Biochemist: What surface does this nanobody cover on its target, a SiaC family regulatory phosphoprotein domain-containing protein from Crocinitomicaceae?

The target is: MQRLKIDPTASSFFVDLNADTGIFNFQGESRPENAPSFFEPIIAWLITYRNTIEKDKDSHHLKVIFKLDYFNSTSTKYIVDIAKLLKSIDDLPNVNLATEWFYKSIDEDIRDSGNELIDWTGLKIKLIPYD

The starting nanobody is: QVQLQESGGGLVQAGGSLRLSCAASGRTSGIDLMGWFRQAPGKEREFVAAIFGDDGGANYADSVKGRFTISRDNAKNTVYLQMNSLKPEDTAVYYCAAFLFPLSSRGEEYWGQGTQVTVSS

Structure prediction before any mutation:
Amino acid sequence: MQRLKIDPTASSFFVDLNADTGIFNFQGESRPENAPSFFEPIIAWLITYRNTIEKDKDSHHLKVIFKLDYFNSTSTKYIVDIAKLLKSIDDLPNVNLATEWFYKSIDEDIRDSGNELIDWTGLKIKLIPYD
Amino acid sequence: QVQLQESGGGLVQAGGSLRLSCAASGRTSGIDLMGWFRQAPGKEREFVAAIFGDDGGANYADSVKGRFTISRDNAKNTVYLQMNSLKPEDTAVYYCAAFLFPLSSRGEEYWGQGTQVTVSS
Repeated sequence: MQRLKIDPTASSFFVDLNADTGIFNFQGESRPENAPSFFEPIIAWLITYRNTIEKDKDSHHLKVIFKLDYFNSTSTKYIVDIAKLLKSIDDLPNVNLATEWFYKSIDEDIRDSGNELIDWTGLKIKLIPYD
Repeated sequence: QVQLQESGGGLVQAGGSLRLSCAASGRTSGIDLMGWFRQAPGKEREFVAAIFGDDGGANYADSVKGRFTISRDNAKNTVYLQMNSLKPEDTAVYYCAAFLFPLSSRGEEYWGQGTQVTVSS
């Protein structure tokens, strides 16, 4: 499956989805002028990935990395949708998925958002502080 | 700040086996994933196999599944690629790679110099 890589901008995340290595990486800030245009390709890629590996008999090992400095309320909606998709991928019998949510130690809002994602989606997330 | 040294390449007949090693040195405690990529003449570099340091989970390219096995010795910071049932199409320069996360948009990717594997028919 083709790697999806989106370079960061001042208003949108760096995104790197690599089906070969199993690394899904989200970093930076998100306040895009057109949130559907930014997020819908990402969601479509994840849906396609899930459909592909659902038919596959081989084991898949995934690590999902969030290192998000800021995101607005519109982006939050899409991040929840992404986390729901990740939960549905992790529920597949041939998948082992680990999610890591990096937050600056002093940023209680980003930490709390990670906890809320666990509560809203059931996705297991490891919260990792950094300085 | 991570250096990777591959070894174990060489010439082997089709159906034979080789074991590649990649020793990591430097700031190795942050390495989340180590793996192997290969590049045949006139082709782009392609994924072969990778292994996570935390749980030992491994992913393989379809072309090598069932024939190649990746393993990791965390105490030695070394990854191994056992290559069995080698075919002429496995002929390539094999590169070790290490990935440190969380990385910036540029990523902290480290690559070895490569080791030649040649499979004769």

Structural biologist: It covers a face of strands and adjoining loops, where target I23 and I65 form a hydrophobic patch near T21, H61 and K63. Numbering is sequential along each chain, not by an antibody scheme. Every structure and shift in binding here is computed, not measured.

Biochemist: Does F52H/G57L, in CDR2, favour binding or disfavour it?

Structural biologist: It is predicted to disfavour it strongly. Binder F52 rests on target I23, H61 and K63, while binder G57 grazes H61. The variant has no reliable pose, so contacts cannot tell us which change is responsible.

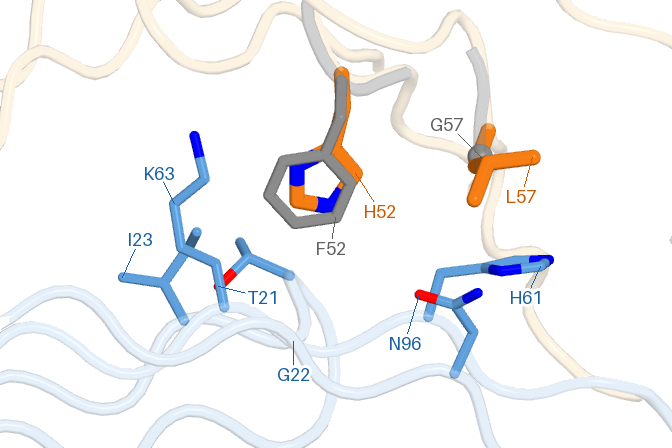
F52H/G57L near target I23, H61 and K63, with old side chains gray, new ones orange and target residues blue. Throughout, dashed lines are the polar contacts of just the one model drawn; the text counts only contacts that most of the models share.

Biochemist: Assume L33G were introduced in CDR1. Is binding predicted to drop?

Structural biologist: Yes, it is. Binder L33 lies against target T21 and I23, and glycine has no side chain to reach them. Binder F52 also loses target H61 and K63, so position 33 may help seat it.

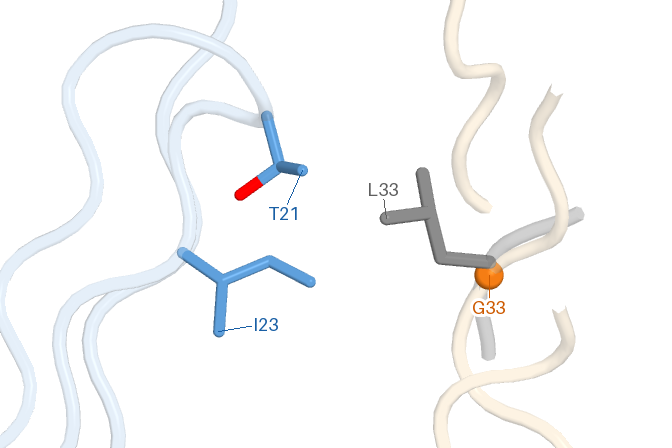
L33G beside target T21 and I23.

Biochemist: Does the L33I/N59Q variant hold on more tightly?

Structural biologist: Seemingly not; its modelled grip loosens greatly. Isoleucine keeps target I23 but loses T21. In CDR2, glutamine retains asparagine's hydrogen bonds to the backbone of target T21 and H61 and adds D20, yet binder F52 slips off target I23 and K63. That lost packing may outweigh the extra bond.

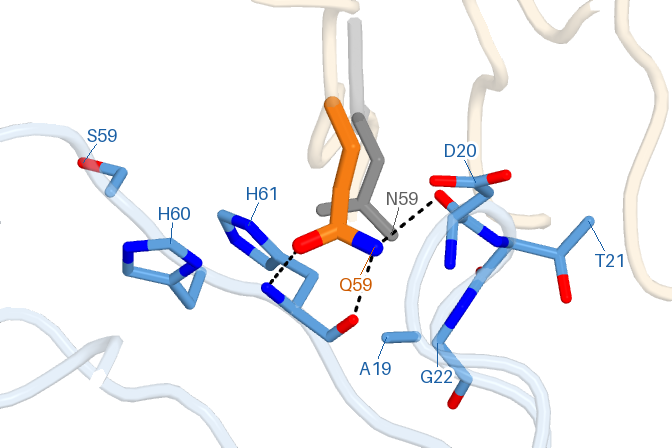
N59Q near target D20, T21 and H61.

Biochemist: Is N59K/L103Y worth synthesizing for tighter binding?

Structural biologist: No, it is predicted to bind far worse, and its pose is uncertain. Lysine removes the amide that bonds to the target backbone, a plausible cost. Binder L103, in CDR3, has no lasting contact to lose, but tyrosine could still contribute.

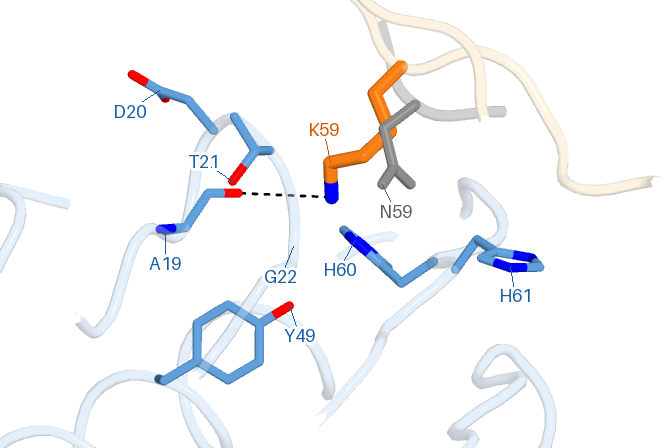
N59K near target T21, G22 and H61.

Biochemist: Does F52V strengthen or weaken the complex?

Structural biologist: It weakens it in the prediction. Valine only skims target I23, H61 and K63, and binder D54 loses its salt bridge to K63. It is probably too small to replace the ring.

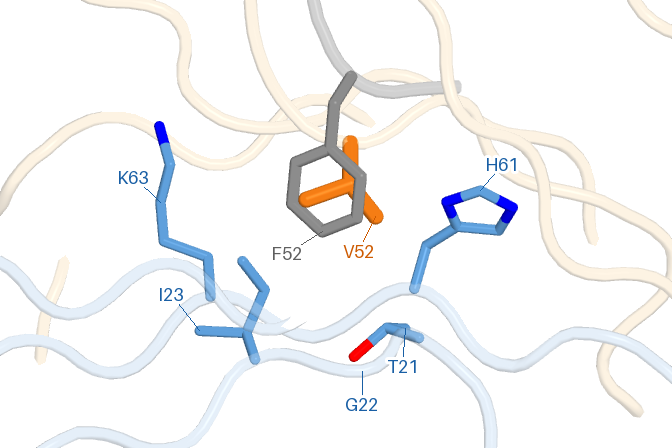
F52V facing target I23, H61 and K63.

Biochemist: Can I order F52L/S105L without worrying about losing binding?

Structural biologist: No, expect a large drop. Leucine at 52 keeps target I23 and H61 but misses K63. At 105, in CDR3, either residue only brushes target F14 and Q27. I suspect the missing ring, though the changes come together.

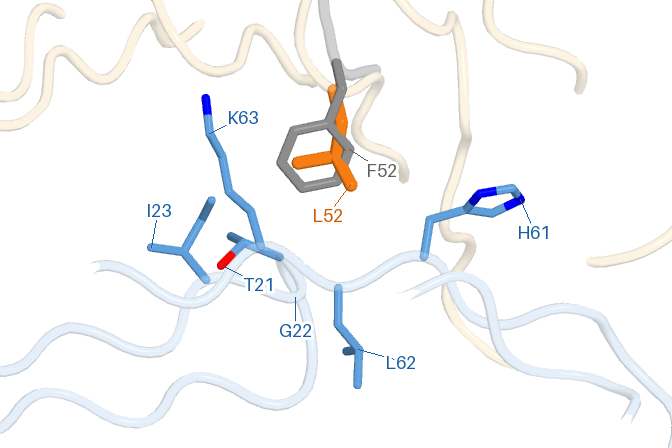
F52L facing target I23, H61 and K63.

Biochemist: Does L33Q favour binding?

Structural biologist: The prediction says it does. Glutamine still packs against target I23 and adds a hydrogen bond to the T21 backbone. A long side chain with a polar tip seems to suit this edge of the patch. This is now the best design so far, and the base for further changes.

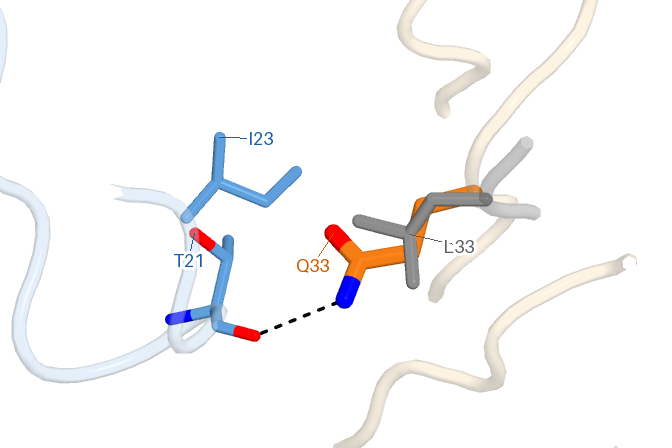
L33Q beside target T21 and I23.

Biochemist: Assume F101I/L103S were added in CDR3. Is binding predicted to drop?

Structural biologist: No, it is predicted to rise, so both changes stay. Isoleucine keeps phenylalanine's contacts with target I23 and I65 and also reaches N25. Neither residue at 103 touches the target consistently. The branched side chain may fit better, but I cannot divide the credit.

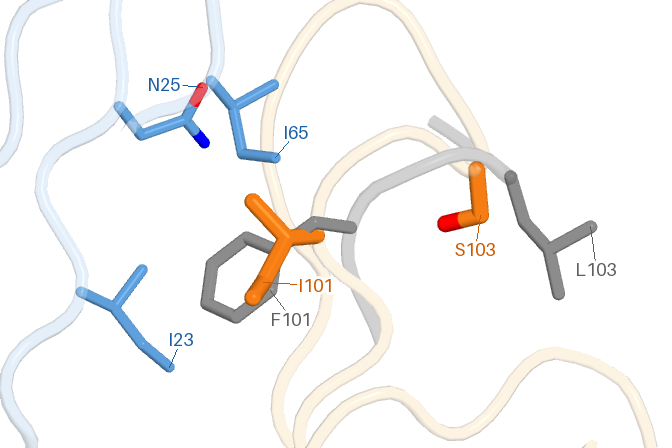
F101I/L103S with target I23, N25 and I65.

Biochemist: Does S104H, also in CDR3, hold on more tightly?

Structural biologist: Seemingly not; the computed grip stays similar, and serine remains. It brushes target Q27 and K67, while histidine brushes K67 and D131. Neither appears to offer much.

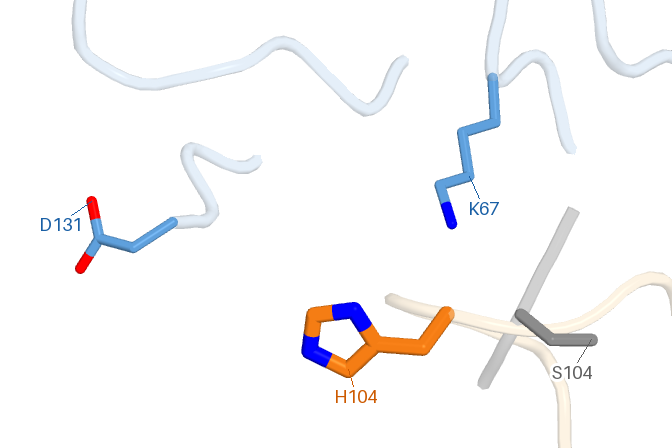
S104H near target K67 and D131.

Biochemist: Is F52M/S104K worth making?

Structural biologist: No, predicted binding is much worse. Methionine touches target I23 and L62 but gives up H61 and K63, perhaps because a flexible chain cannot mimic a flat ring. Lysine at 104 sits near target K67, so repulsion is also possible.

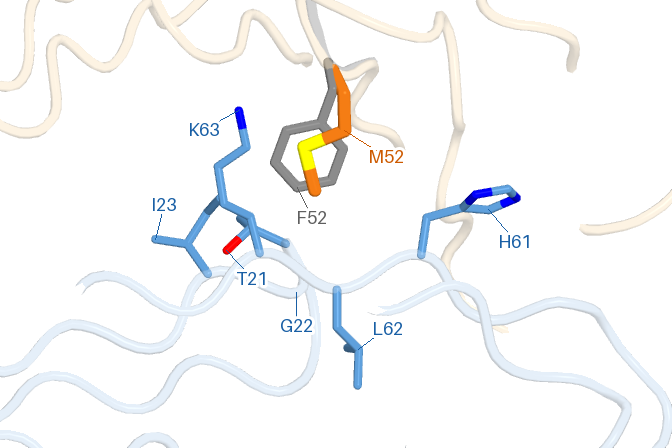
F52M among target I23, H61, L62 and K63.

Biochemist: Does S105T strengthen or weaken the complex?

Structural biologist: Neither, by the prediction, so it is left out. Both side chains just graze target Q27, and the extra methyl finds no new partner.

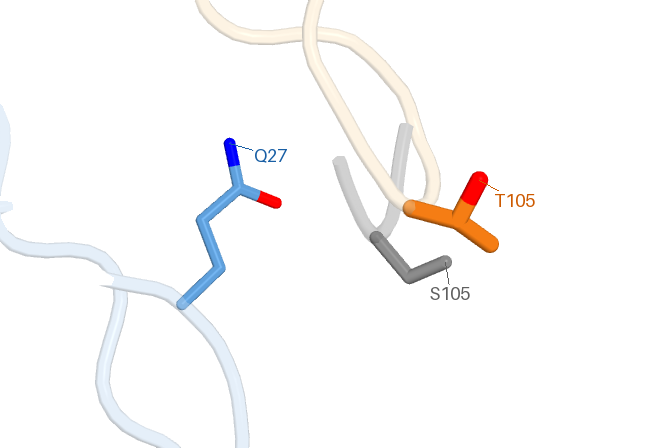
S105T beside target Q27.

Biochemist: Can I safely order F52Y?

Structural biologist: No, binding is expected to fall sharply. Tyrosine makes hydrogen bonds to the backbone of target T21, G22, H61 and K63, but leaves I23. Accommodating the hydroxyl may pull the ring off the hydrophobic patch, at a cost those bonds do not repay.

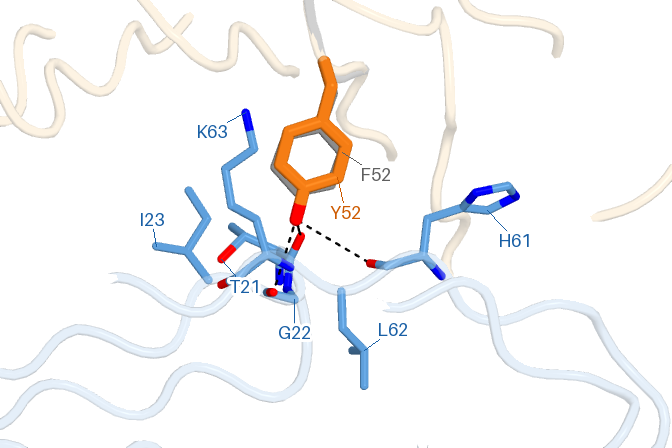
F52Y among target T21, G22, I23, H61 and K63.

Biochemist: Does G57S/A58L, in CDR2, favour binding or disfavour it?

Structural biologist: It strongly disfavours it in the model. Serine presses on target H61, which glycine only brushes, and position 58 stays marginal. Binder F99 loses target I23. The contacts hardly explain so large a drop, though the loop may need glycine's flexibility.

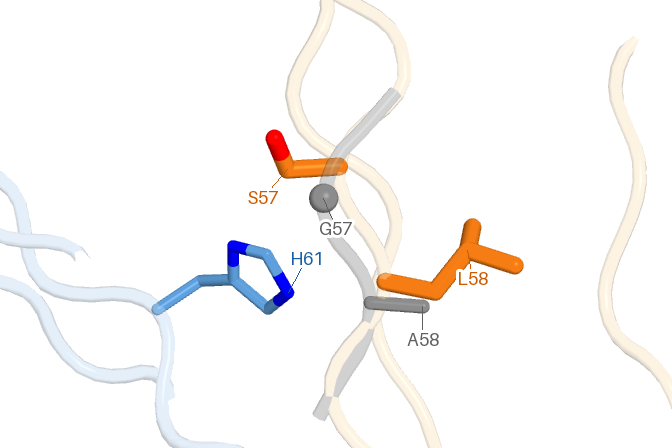
G57S/A58L beside target H61.

Biochemist: Assume G57S/E109Y were introduced. Is binding predicted to drop?

Structural biologist: Yes. Serine again meets target H61. In CDR3, binder E109 has a salt bridge to target R3, although it lies near the like-charged D16. Tyrosine trades these for packing and a hydrogen bond with target T21. Either change could be costly.

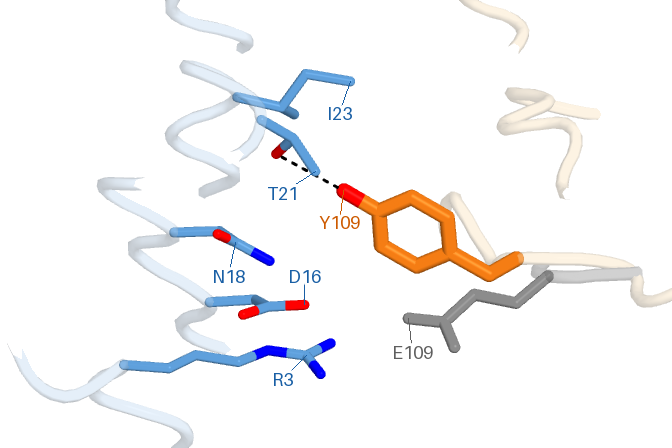
E109Y near target R3, D16 and T21.

Biochemist: Does D32Y/P102V hold on more tightly?

Structural biologist: Seemingly yes, in the prediction, and both changes are kept. In CDR1, aspartate scarcely reaches target K63, whereas tyrosine lies against K63, I65 and E100 and hydrogen bonds to E100. In CDR3, valine keeps proline's contact with target F102 and backbone bond to K67, but loses I65. Binder D55 also gains a salt bridge to target K63. Tyrosine looks the likelier contributor, but neither change appears alone.

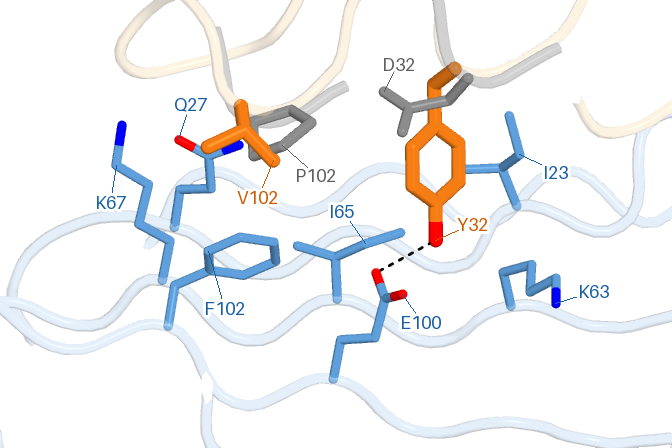
D32Y/P102V with target K63, I65, K67, E100 and F102.

Biochemist: Is S104Q worth synthesizing?

Structural biologist: No, it is predicted to bind worse. Glutamine loses serine's light contacts with target Q27 and K67. Binder I101 also loses target I23 and a backbone bond to Q27, and binder D55 loses its salt bridge, suggesting a wider shift.

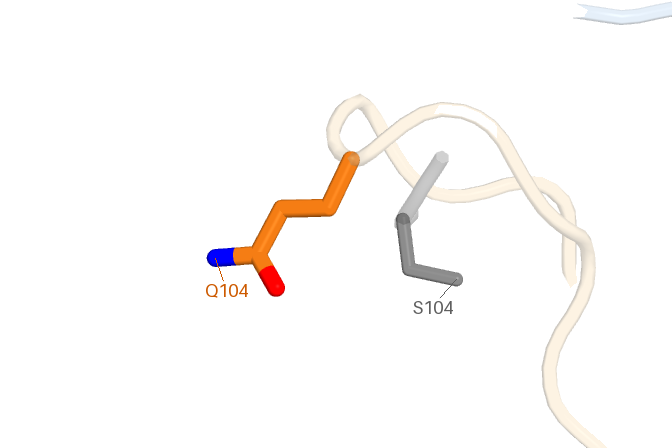
S104Q, with no target residue close enough to draw.

Biochemist: Does S104H strengthen or weaken the current best design?

Structural biologist: Again it is predicted to do neither, and serine stays. Histidine now lies against target Y130, while binder I101 swaps target I23 and Q27 for K67 and F102. The gains and losses seem to cancel.

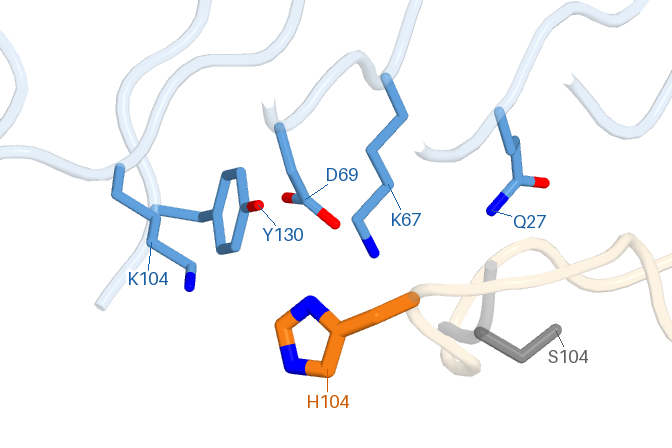
S104H near target Q27, K67 and Y130, with the old binder laid onto the new pose.

Biochemist: Can I order F99Y, in CDR3, without losing binding?

Structural biologist: Yes, predicted binding improves, and the change is kept. Phenylalanine rests on target T21, whereas tyrosine packs against I23 and hydrogen bonds to D16 and N25. Unlike at position 52, the hydroxyl finds partners while the ring sits on the patch, which probably explains the gain.

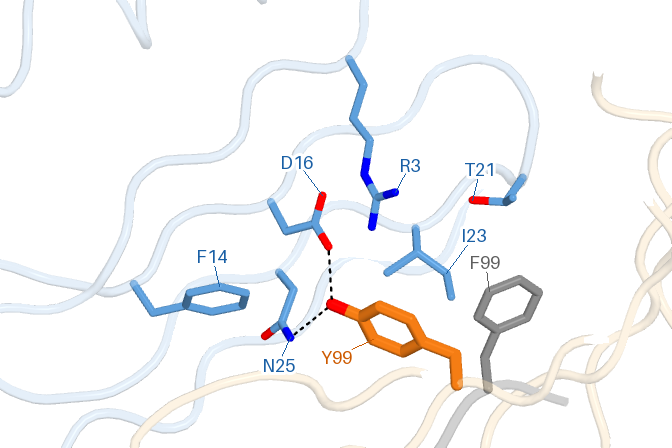
F99Y with target D16, T21, I23 and N25.

Biochemist: Which design is best overall?

Structural biologist: The one carrying D32Y/L33Q/F99Y/F101I/P102V/L103S. It has a confidently modelled interface and is predicted to bind far better than the start.

Its sequence is: QVQLQESGGGLVQAGGSLRLSCAASGRTSGIYQMGWFRQAPGKEREFVAAIFGDDGGANYADSVKGRFTISRDNAKNTVYLQMNSLKPEDTAVYYCAAYLIVSSSRGEEYWGQGTQVTVSS

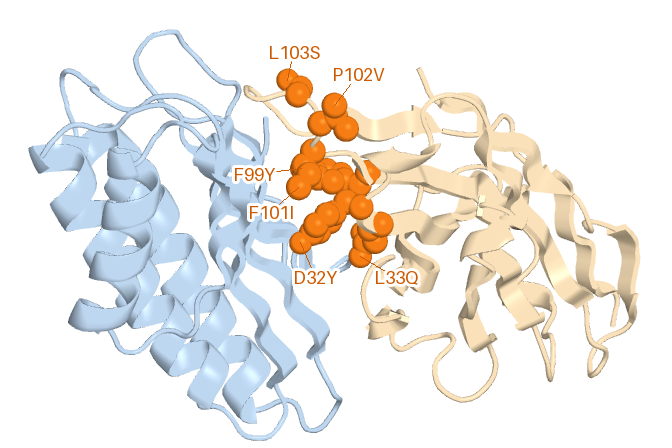
The final complex, with the target pale blue, the binder pale orange and side chains that differ from the start as orange spheres.

Biochemist: So what does this target want from a binder?

Structural biologist: The predictions favour covering target I23 and I65 while satisfying the polar groups around them. On the binder, that means phenylalanine at 52, glutamine at 33 to reach the target T21 backbone, and tyrosine at 99 to meet target D16 and N25. Tyrosine at 32 and branched hydrophobic residues at 101 and 102 also suit it, though each arrives as part of a pair. Binder N59 bonds to the target backbone, while binder D54, D55 and E109 supply salt bridges.

The predictions argue against replacing binder F52, even with tyrosine, or stripping the side chain from 33. Variants altering binder G57 or N59 all fare worse, though always alongside another change, and larger residues at 104 and 105 bring no predicted gain. An extra hydrogen bond seems most useful when the hydrophobic packing survives it.